Target: DUF4136 domain-containing protein, from Gammaproteobacteria bacterium SG8_31: MRTRRTRRNRPEVLRVRVLFAMLLAMSTSGCTGMQPRYAYVDSVASQSAEQMGRYVLLAEPRGYDDPRALPGYERKRHEKFVVLTHNVLRSAGFQKVESPDEAELVIVLDYGVEADTGAVHAQRTSSVKLIAFDWMAVRDADRRNALWRTHAWMDGSSGGLGRVVPELLEALRPYVGTRTDGAVEVILH
Binder, starting design: SSQERAKDLIAKLKKKIAGMNPKEDRVAFAFAKYVLKVLEAVAQGKLPPEKQEKVVTQGEKYFAENF

Folding the sequences together gives this model.
């Protein structure tokens, strides 16, 4: 199986640092004097993904075994992201279940900032990823075995995760569990 | 029994999880934790008997393929 070698050059495992100032200008004054902010969304799905709507969400924060180990601010922020993720999934037609034996899908929420490990001061990318597995058919957690994967990201450092993750979740909402033709560009509001 | 096989697998999986770095492969870590939770439900008798065998068999397959 895997060596746990860092996959340092894998773009789908990204950390988040975010730009703040441009979003504030856009939200306070409308569009005058403000450049639009863009996210990119890429989504792939197998044919069988369309038939599986009951899910449990795995939302373990990066670097922690338990969300309760997060500092209070980060824990509250994480809990908000979990609630927003459920809302996105519900709007896309998925149904939350609590019991493992009722779930057709296990959906992983992965969010954070990515930096290219091969570059010293590389551009930082904020990322949100939803990855769905059929728990009863899964052979490993490699992305090649996912039923679908929807990934939203925004390049550059701006704002904090508290702002950017909700924006990325909204950007990926129409694409969850679908197939895009490569990355699509989504205007953030 | 399914419950005893689950208990054995739980012990093995806990050791593997303890050696994982969640920063390096967050998806694999999160999924391993989920499998552990499901196996604990089997070991505690919280699933119907017919589902206990299915879940434990899948857990064994998952473990063999990933560890």
């Amino acid at each position: 199986m895997r060596t746990r070698r860092t996959r340092r050059n894998r773009p789908e495992v990204l950390r988040v640092r975010v730009l703040f100032a441009m979003l504030l200008a856009m939200s306070t004054s409308g569009c005058t004097g403000m450049q639009p902010r863009y996210a990119y969304v890429d989504s792939v799905a197998s044919q069988s993904a369309e038939q599986m709507g009951r899910y449990v969400l795995l939302a373990e924060p990066r670097g922690y075994d338990d969300p309760r180990a997060l500092p209070g601010y980060e824990r509250k922020r994480h809990e908000k992201f979990v609630v927003l993720t459920h809302n996105v999934l519900r709007s896309a037609g998925f149904q939350k279940v609590e019991s493992p034996d009722e779930a057709e899908l296990v959906i992983v929420l992965d969010y954070g900032v990515e930096a290219d490990t091969g570059a010293v001061h590389a551009q930082r990318t904020s990322s949100v990823k939803l990855i769905a597995f059929d728990w009863m058919a899964v052979r490993d957690a490699d992305r090649r075995n996912a039923l679908w994967r929807t990934h939203a990201w925004m390049d550059g450092s701006s704002g904090g995760l508290g702002r950017v993750v909700p924006e990325l979740l909204e950007a990926l909402r129409p694409y969850v569990g679908t197939r895009t033709d490569g990355a699509v560009e989504v205007i953030l509001h | 029994s399914s419950q005893e096989r689950a208990k054995d697998l739980i012990a093995k999986l806990k050791k593997k999880i303890a050696g994982m770095n969640p920063k390096e492969d967050r998806v694999a870590f999160a999924f391993a934790k989920y499998v552990l939770k499901v196996l604990e439900a089997v070991a505690q008798g919280k699933l119907p008997p017919e589902k206990q065998e299915k879940v434990v068999t899948q857990g064994e397959k998952y473990f063999a393929e990933n560890f």

Everything said here about structure or affinity is computed by a structure prediction model; nobody has measured binding.

The first variant is compared with the starting design, which serves as the baseline. It combines two swaps, Asp25→Asn in the loop before helix 2 and Glu65→Gln on helix 3. What does removing two negative charges from the binder do?

Result: The variant is expected to leave affinity about unchanged, so the baseline stays. Neither Asp25 nor Asn25 has a steady target contact. Glu65 packs against the target's Arg139, and Gln65 still does. That preserved contact may be why losing the charge matters so little.

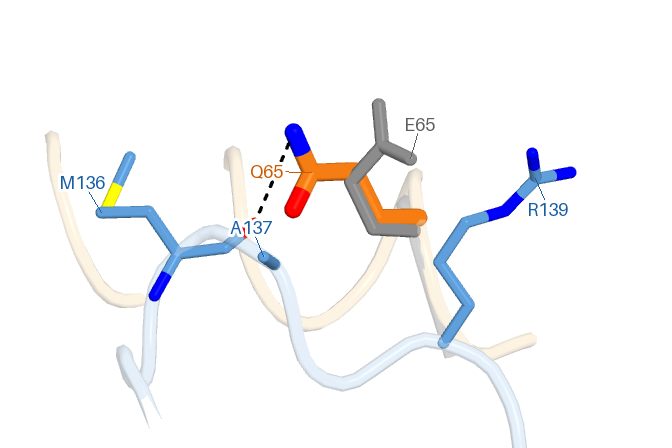
Glu65→Gln on the binder, with the old side chain gray, the new one orange, and target residues Met136, Ala137 and Arg139 blue. Only one of the repeated predictions is pictured each time, with dashes for its possible hydrogen bonds; a bond that most other predictions lack is treated as absent in the text.

Next come two swaps on helix 2: Arg26→Ile and Phe31→Leu. Arg26 lies near both the target's Arg62 and its Asp110. Does the interface gain or suffer when both side chains change?

Result: This variant is expected to enhance affinity, and both swaps enter the baseline. Arg26 formed a salt bridge with Asp110 but sat close to the like charge of Arg62; Ile26 packs on Glu60 and Asp110. Phe31 touched Val106, Phe133, Trp135 and Val138, whereas Leu31 only grazes Leu58. Binder Lys33 gains a salt bridge with Glu60. Relief from the Arg62 repulsion may help, but the swaps were not separated.

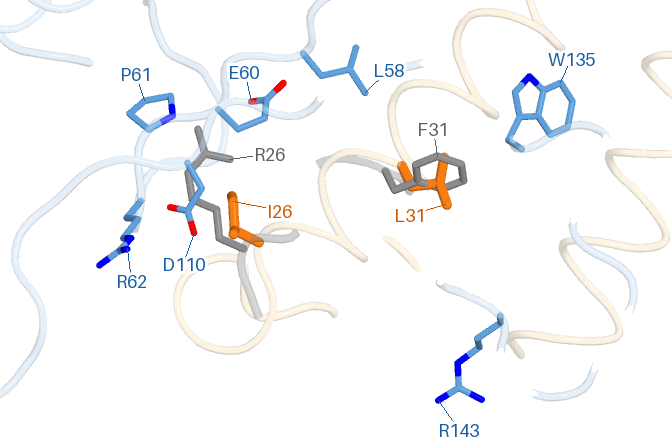
Arg26→Ile and Phe31→Leu on the binder, with target residues including Leu58, Glu60, Arg62 and Asp110.

Tyr34 on helix 2 packs against the target's Val56, Leu58, Val106 and Trp135. Gln58 on helix 3 packs on Trp135 and Met136, and its side chain hydrogen-bonds to their backbone. What follows from Tyr34→Phe together with Gln58→Asp?

Result: The pair is expected to reduce affinity, and the baseline is kept. Phe34 holds all of Tyr34's contacts and adds Pro100. Asp58 leaves Trp135 and Met136 to form a salt bridge with Arg139. Losing that packing is a possible reason, though the missing Tyr hydroxyl could also contribute.

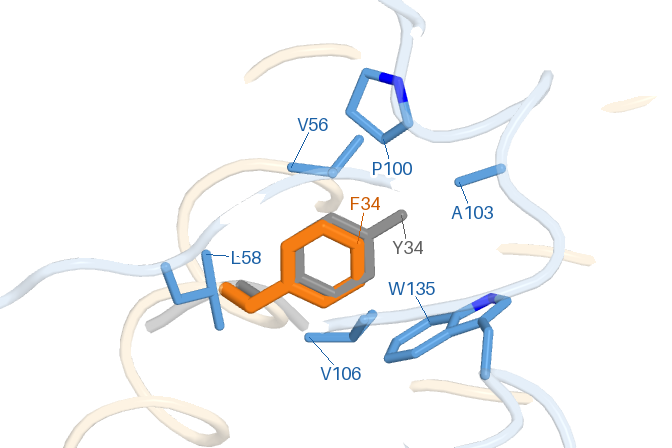
Tyr34→Phe on the binder, with target residues including Val56, Leu58, Val106 and Trp135.

Now helix 3 takes two swaps, Lys54→Tyr and Gln58→Ile. Lys54 packs on the target's Met136. Can larger or greasier side chains serve here?

Result: Affinity is expected to be reduced, so neither swap is carried forward. The binder shifts on the target: Tyr54 moves to Asp101, Ile58 touches Arg139 instead of Trp135 and Met136, and Ile26, Phe29 and Ala30 on helix 2 each lose a contact. The added bulk of Tyr54 may not fit the old placement, but either swap could be responsible.

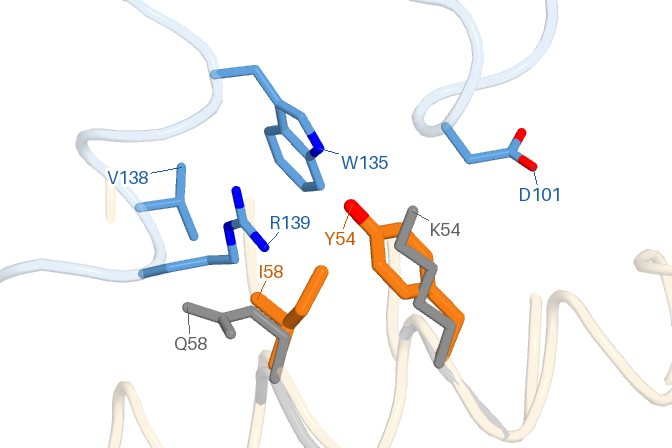
Lys54→Tyr and Gln58→Ile on the binder, with target residues Asp101, Trp135, Val138 and Arg139.

Helix 2 is changed at two contact positions, Ile26→Pro and Tyr34→Asn. How does the baseline compare with this variant?

Result: The variant is expected to reduce affinity greatly, and it is set aside. The model finds no reliable placement for it, so its new contacts cannot be read. The baseline's Ile26 packs on Glu60 and Asp110, and Tyr34 on a largely nonpolar patch. Proline tends to disrupt helices, and Asn is smaller and more polar than Tyr; either could be at fault.

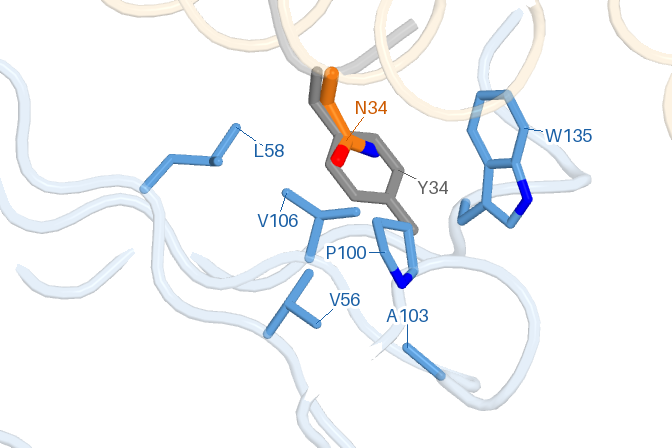
Tyr34→Asn on the binder, with target residues including Val56, Leu58, Val106 and Trp135.

Tyr34→Lys is paired with Val55→Ala on helix 3, where Val55 packs on the target's Trp135. What happens with a positive charge at one site and a smaller side chain at the other?

Result: A large reduction in affinity is expected, leaving the baseline as it was. Again the predicted pose is too uncertain to show what replaces the lost contacts. A charged Lys34 suits Val56, Leu58 and Val106 poorly, which may explain the drop, though this variant alone cannot clear Val55→Ala.

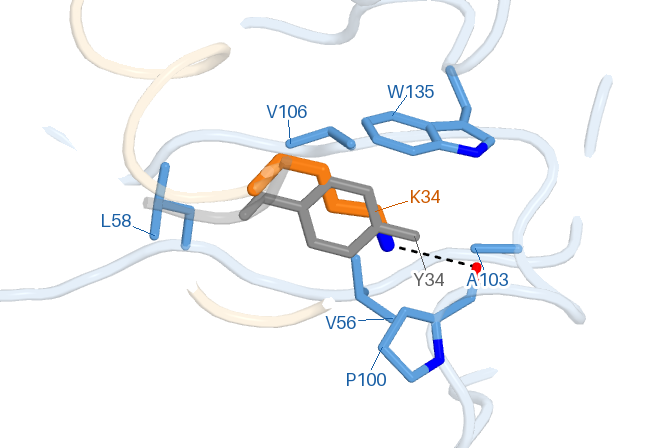
Tyr34→Lys on the binder, with target residues including Val56, Leu58, Val106 and Trp135.

Tyr34→Ile keeps position 34 nonpolar but removes its aromatic ring. It comes with Pro48→His, in the loop before helix 3, where Pro48 only brushes the target's Asp101. Is a greasy side chain enough at 34?

Result: Apparently not: the variant is expected to reduce affinity greatly, and the baseline stands. The model does not commit to a binding pose. Ile lacks the ring that Tyr34 lays against Trp135 and its neighbors, a plausible reason, although Pro48→His has not been tested apart from it.

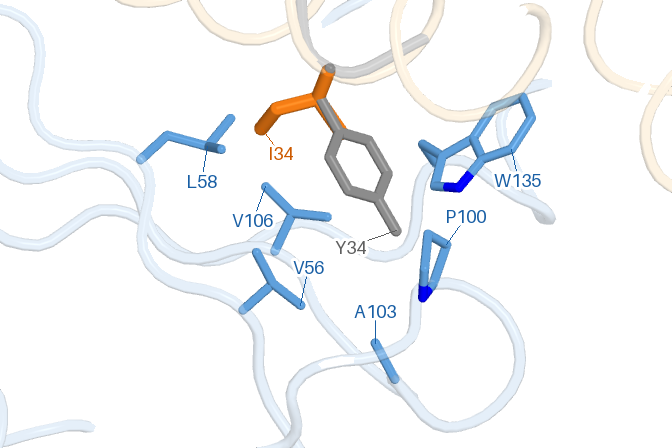
Tyr34→Ile on the binder, laid onto the earlier design's pose, with target residues including Val56, Leu58, Val106 and Trp135.

Asp25→Glu keeps the charge in the loop before helix 2, while Gln58→Lys brings a new one to helix 3. What becomes of the contact with Trp135 and Met136?

Result: The contact survives, yet the variant is expected to reduce affinity and is not adopted. Position 25 has no steady target contact with either residue. Lys58 still packs on Trp135 and Met136 but loses Gln58's hydrogen bonds to the target backbone. A positive charge near Arg139 may also be unwelcome.

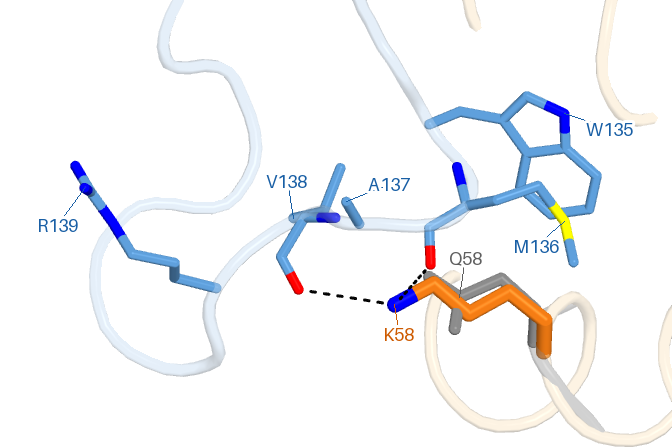
Gln58→Lys on the binder, with target residues including Trp135, Met136, Val138 and Arg139.

Two swaps fall at the edge of the interface: Pro22→Leu, in the loop before helix 2, and Ala28→Gln, on that helix. Pro22 lightly touches the target's Tyr64 and Asp65; Ala28 has no steady contact. How much can such positions matter?

Result: A great deal, it seems, since affinity is expected to fall greatly and the baseline remains. No dependable pose emerges. The old contacts are too slight to explain so large an effect, and the two swaps cannot be told apart.

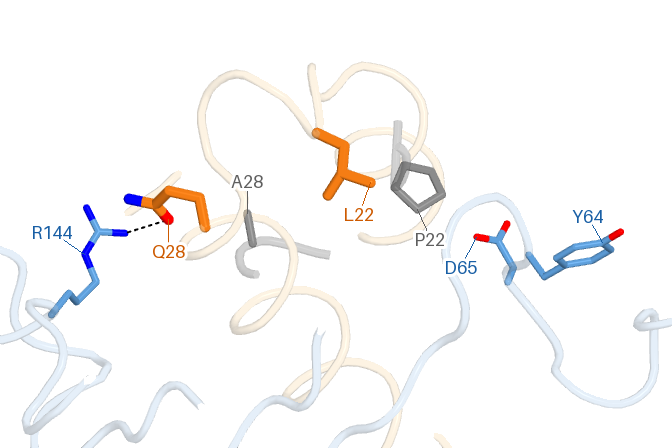
Pro22→Leu and Ala28→Gln on the binder, with target residues Tyr64, Asp65 and Arg144.

Val55→Ala returns, this time beside Lys54→Arg on helix 3. Does trimming Val55 do harm in this company?

Result: Affinity is expected to stay about the same, and the baseline is unchanged. Arg54 and Ala55 touch Met136 and Trp135 only lightly, where Lys54 and Val55 packed on them. Binder Asn66 gains a side-chain hydrogen bond to the backbone of Arg139, which may compensate. This makes Val55→Ala an unlikely main cause of the large loss seen beside Tyr34→Lys.

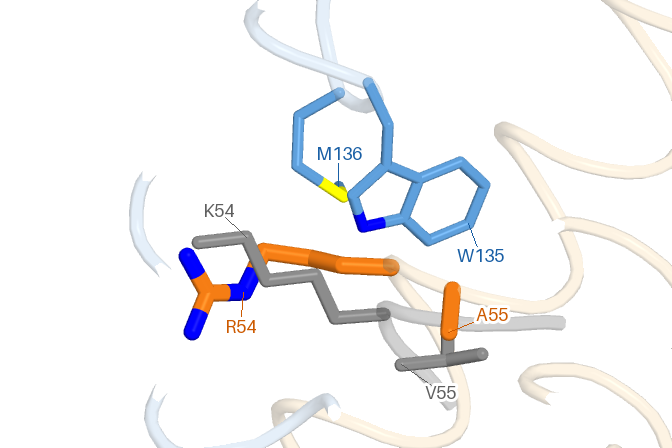
Lys54→Arg and Val55→Ala on the binder, with target residues Trp135 and Met136.

On helix 2, Val27→Phe enlarges a side chain that packs on the target's Phe133, and Lys33→Tyr replaces one that pairs with Glu60. Which matters more, added aromatic surface or what is given up?

Result: The variant is expected to reduce affinity greatly, so both swaps are dropped. Its pose is unreliable. Lys33 had a salt bridge with Glu60 and a side-chain hydrogen bond to the backbone of Asp65; neutral Tyr cannot replace the charge pairing. Phe27 may also be too bulky, and the data do not separate the two.

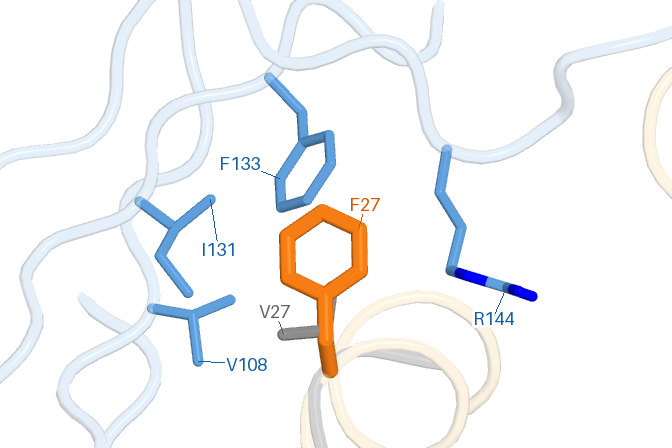
Val27→Phe on the binder, laid onto the earlier design's pose, with target residues including Val108, Ile131 and Phe133.

Helix 3 receives two Phe residues, through Lys51→Phe and Tyr62→Phe. Lys51 forms a salt bridge with the target's Asp101, while Tyr62 has no steady contact. Is the salt bridge worth more than nonpolar surface?

Result: This variant is expected to enhance affinity greatly, and both swaps join the baseline. Phe51 gives up the charge pairing but packs on Pro100, Asp101 and Met136. Phe62 now packs on Asp140. Broader nonpolar contact around Pro100 and Met136 may outweigh the lost salt bridge, though the share owed to each swap is unknown.

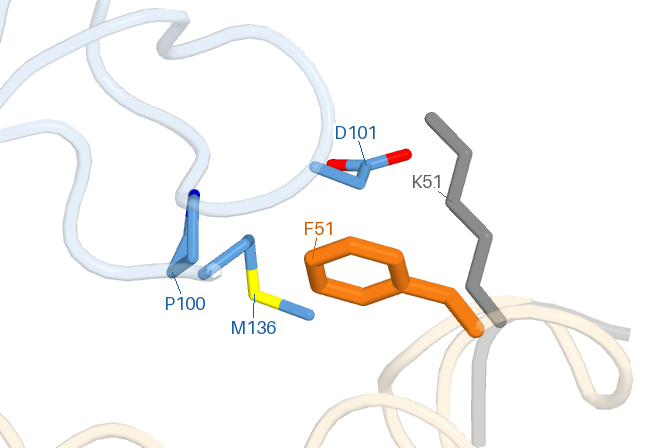
Lys51→Phe on the binder, with target residues Pro100, Asp101 and Met136.

The new Phe51 is enlarged to Trp, while Leu31→Ala shortens a side chain that packs on the target's Phe133 and Ala141. Do these changes in size suit the site?

Result: They are expected to reduce affinity greatly, and the baseline keeps Leu31 and Phe51. The model offers no trustworthy pose. Ala31 is too small to fill Leu31's space and Trp51 may be too large for Phe51's, but the blame cannot be divided.

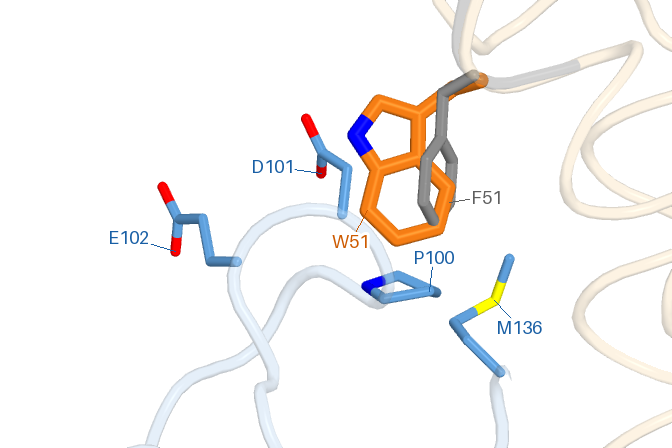
Phe51→Trp on the binder, laid onto the earlier design's pose, with target residues including Pro100, Asp101 and Met136.

Tyr34→Trp tries a larger aromatic at position 34, alongside a second test of Lys54→Tyr. What does the extra bulk bring?

Result: More contacts at both positions, but a large expected reduction in affinity; the baseline holds. Trp34 packs on Val56, Leu58, Pro100, Val106 and Trp135, and Tyr54 on Met136. Meanwhile, binder Val35 and Gln58 lose their packing on Trp135. The bulk may crowd out these neighbors, though which swap does so is unclear.

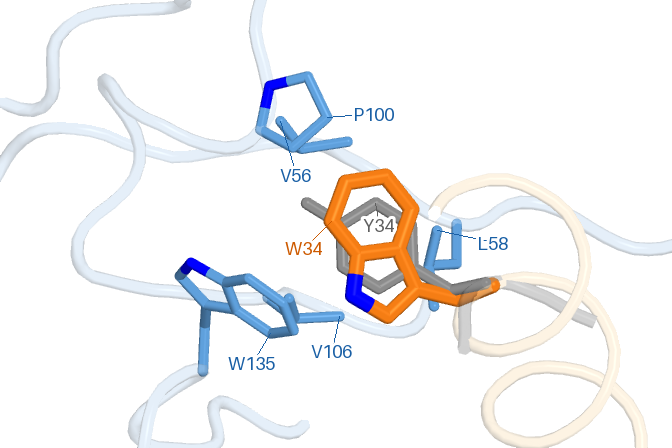
Tyr34→Trp on the binder, with target residues Val56, Leu58, Pro100, Val106 and Trp135.

Val38→Ala trims helix 2 where it packs on the target's Pro100 and Trp135, and Gln58→Val puts a compact nonpolar residue on helix 3. Can position 58 do without its hydrogen bonds?

Result: In this setting it can: the variant is expected to enhance affinity, and both swaps are carried forward. Ala38 keeps its two contacts. Val58 loses the hydrogen bonds to the target backbone but still packs on Trp135 and Met136, and binder Tyr34 now reaches Pro100. Uncharged packing at 58 may be what counts, with Val38→Ala as a possible contributor.

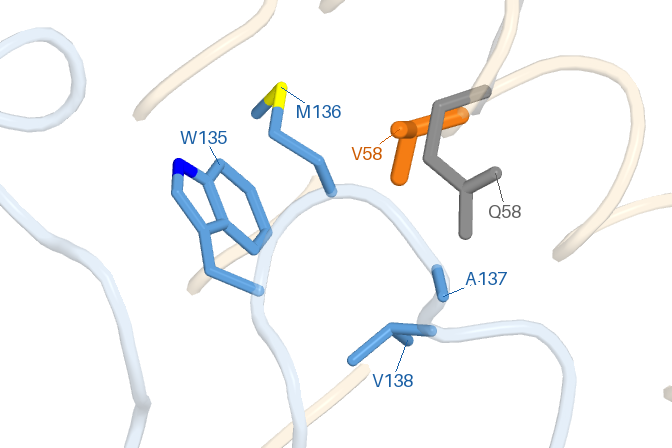
Gln58→Val on the binder, with target residues Trp135, Met136, Ala137 and Val138.

Lys23→Ser shortens a loop side chain that packs on the target's Gly63, and Ala28→Leu enlarges one on helix 2 that skims Ala141. Do the two changes add anything?

Result: The variant is expected to leave affinity about the same, so the baseline stays. Ser23 exchanges packing for a side-chain hydrogen bond to the backbone of Gly63, and Leu28 packs on Ala141. Phe62, however, loses Arg139 and Asp140, so gains and losses may cancel.

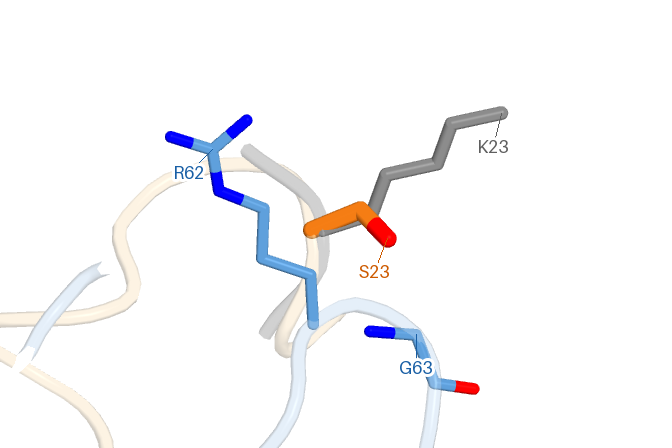
Lys23→Ser on the binder, with target residues Arg62 and Gly63.

The best design is therefore the baseline with Ile26, Leu31, Ala38, Phe51, Val58 and Phe62, and its affinity is expected to be greatly enhanced over the starting design.

Binder, final design: SSQERAKDLIAKLKKKIAGMNPKEDIVAFALAKYVLKALEAVAQGKLPPEFQEKVVTVGEKFFAENF

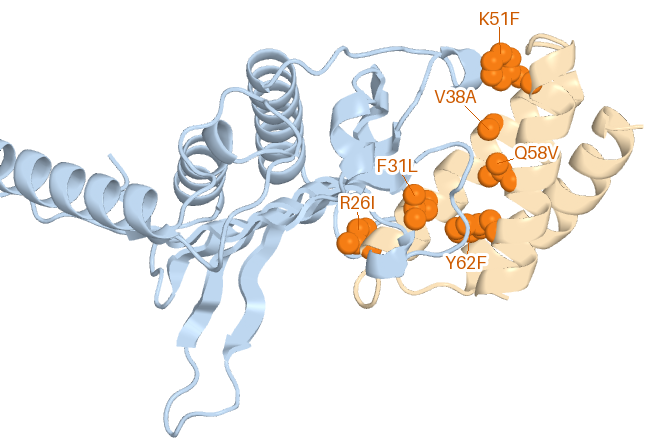
The whole final complex, with the target pale blue, the binder pale orange, and the side chains that differ from the start shown as orange spheres.

What does this target want from a binder? The predictions favor a mostly nonpolar face on helix 2, centered on Tyr34, which packs on the target's Val56, Leu58, Pro100, Val106 and Trp135. All five replacements there (Phe, Asn, Lys, Ile and Trp) came out worse, each with a partner swap, so keeping Tyr is the safest reading. Around it, Ile26, Val27 and Leu31 supply mid-sized nonpolar side chains, small Ala38 suffices beside Pro100 and Trp135, and Lys33 pairs with Glu60. On helix 3, the predictions favor Phe at 51 and 62 and compact, uncharged Val at 58, against Trp135 and Met136.

The predictions advise against proline within helix 2, charge at position 58, and extra bulk at 34, 51 or 54. They also urge caution at Pro22 and Ala28, where one paired variant fared far worse despite slight contacts, although Ala28→Leu was tolerated. Since every variant joined two swaps, these remain leads to test one at a time.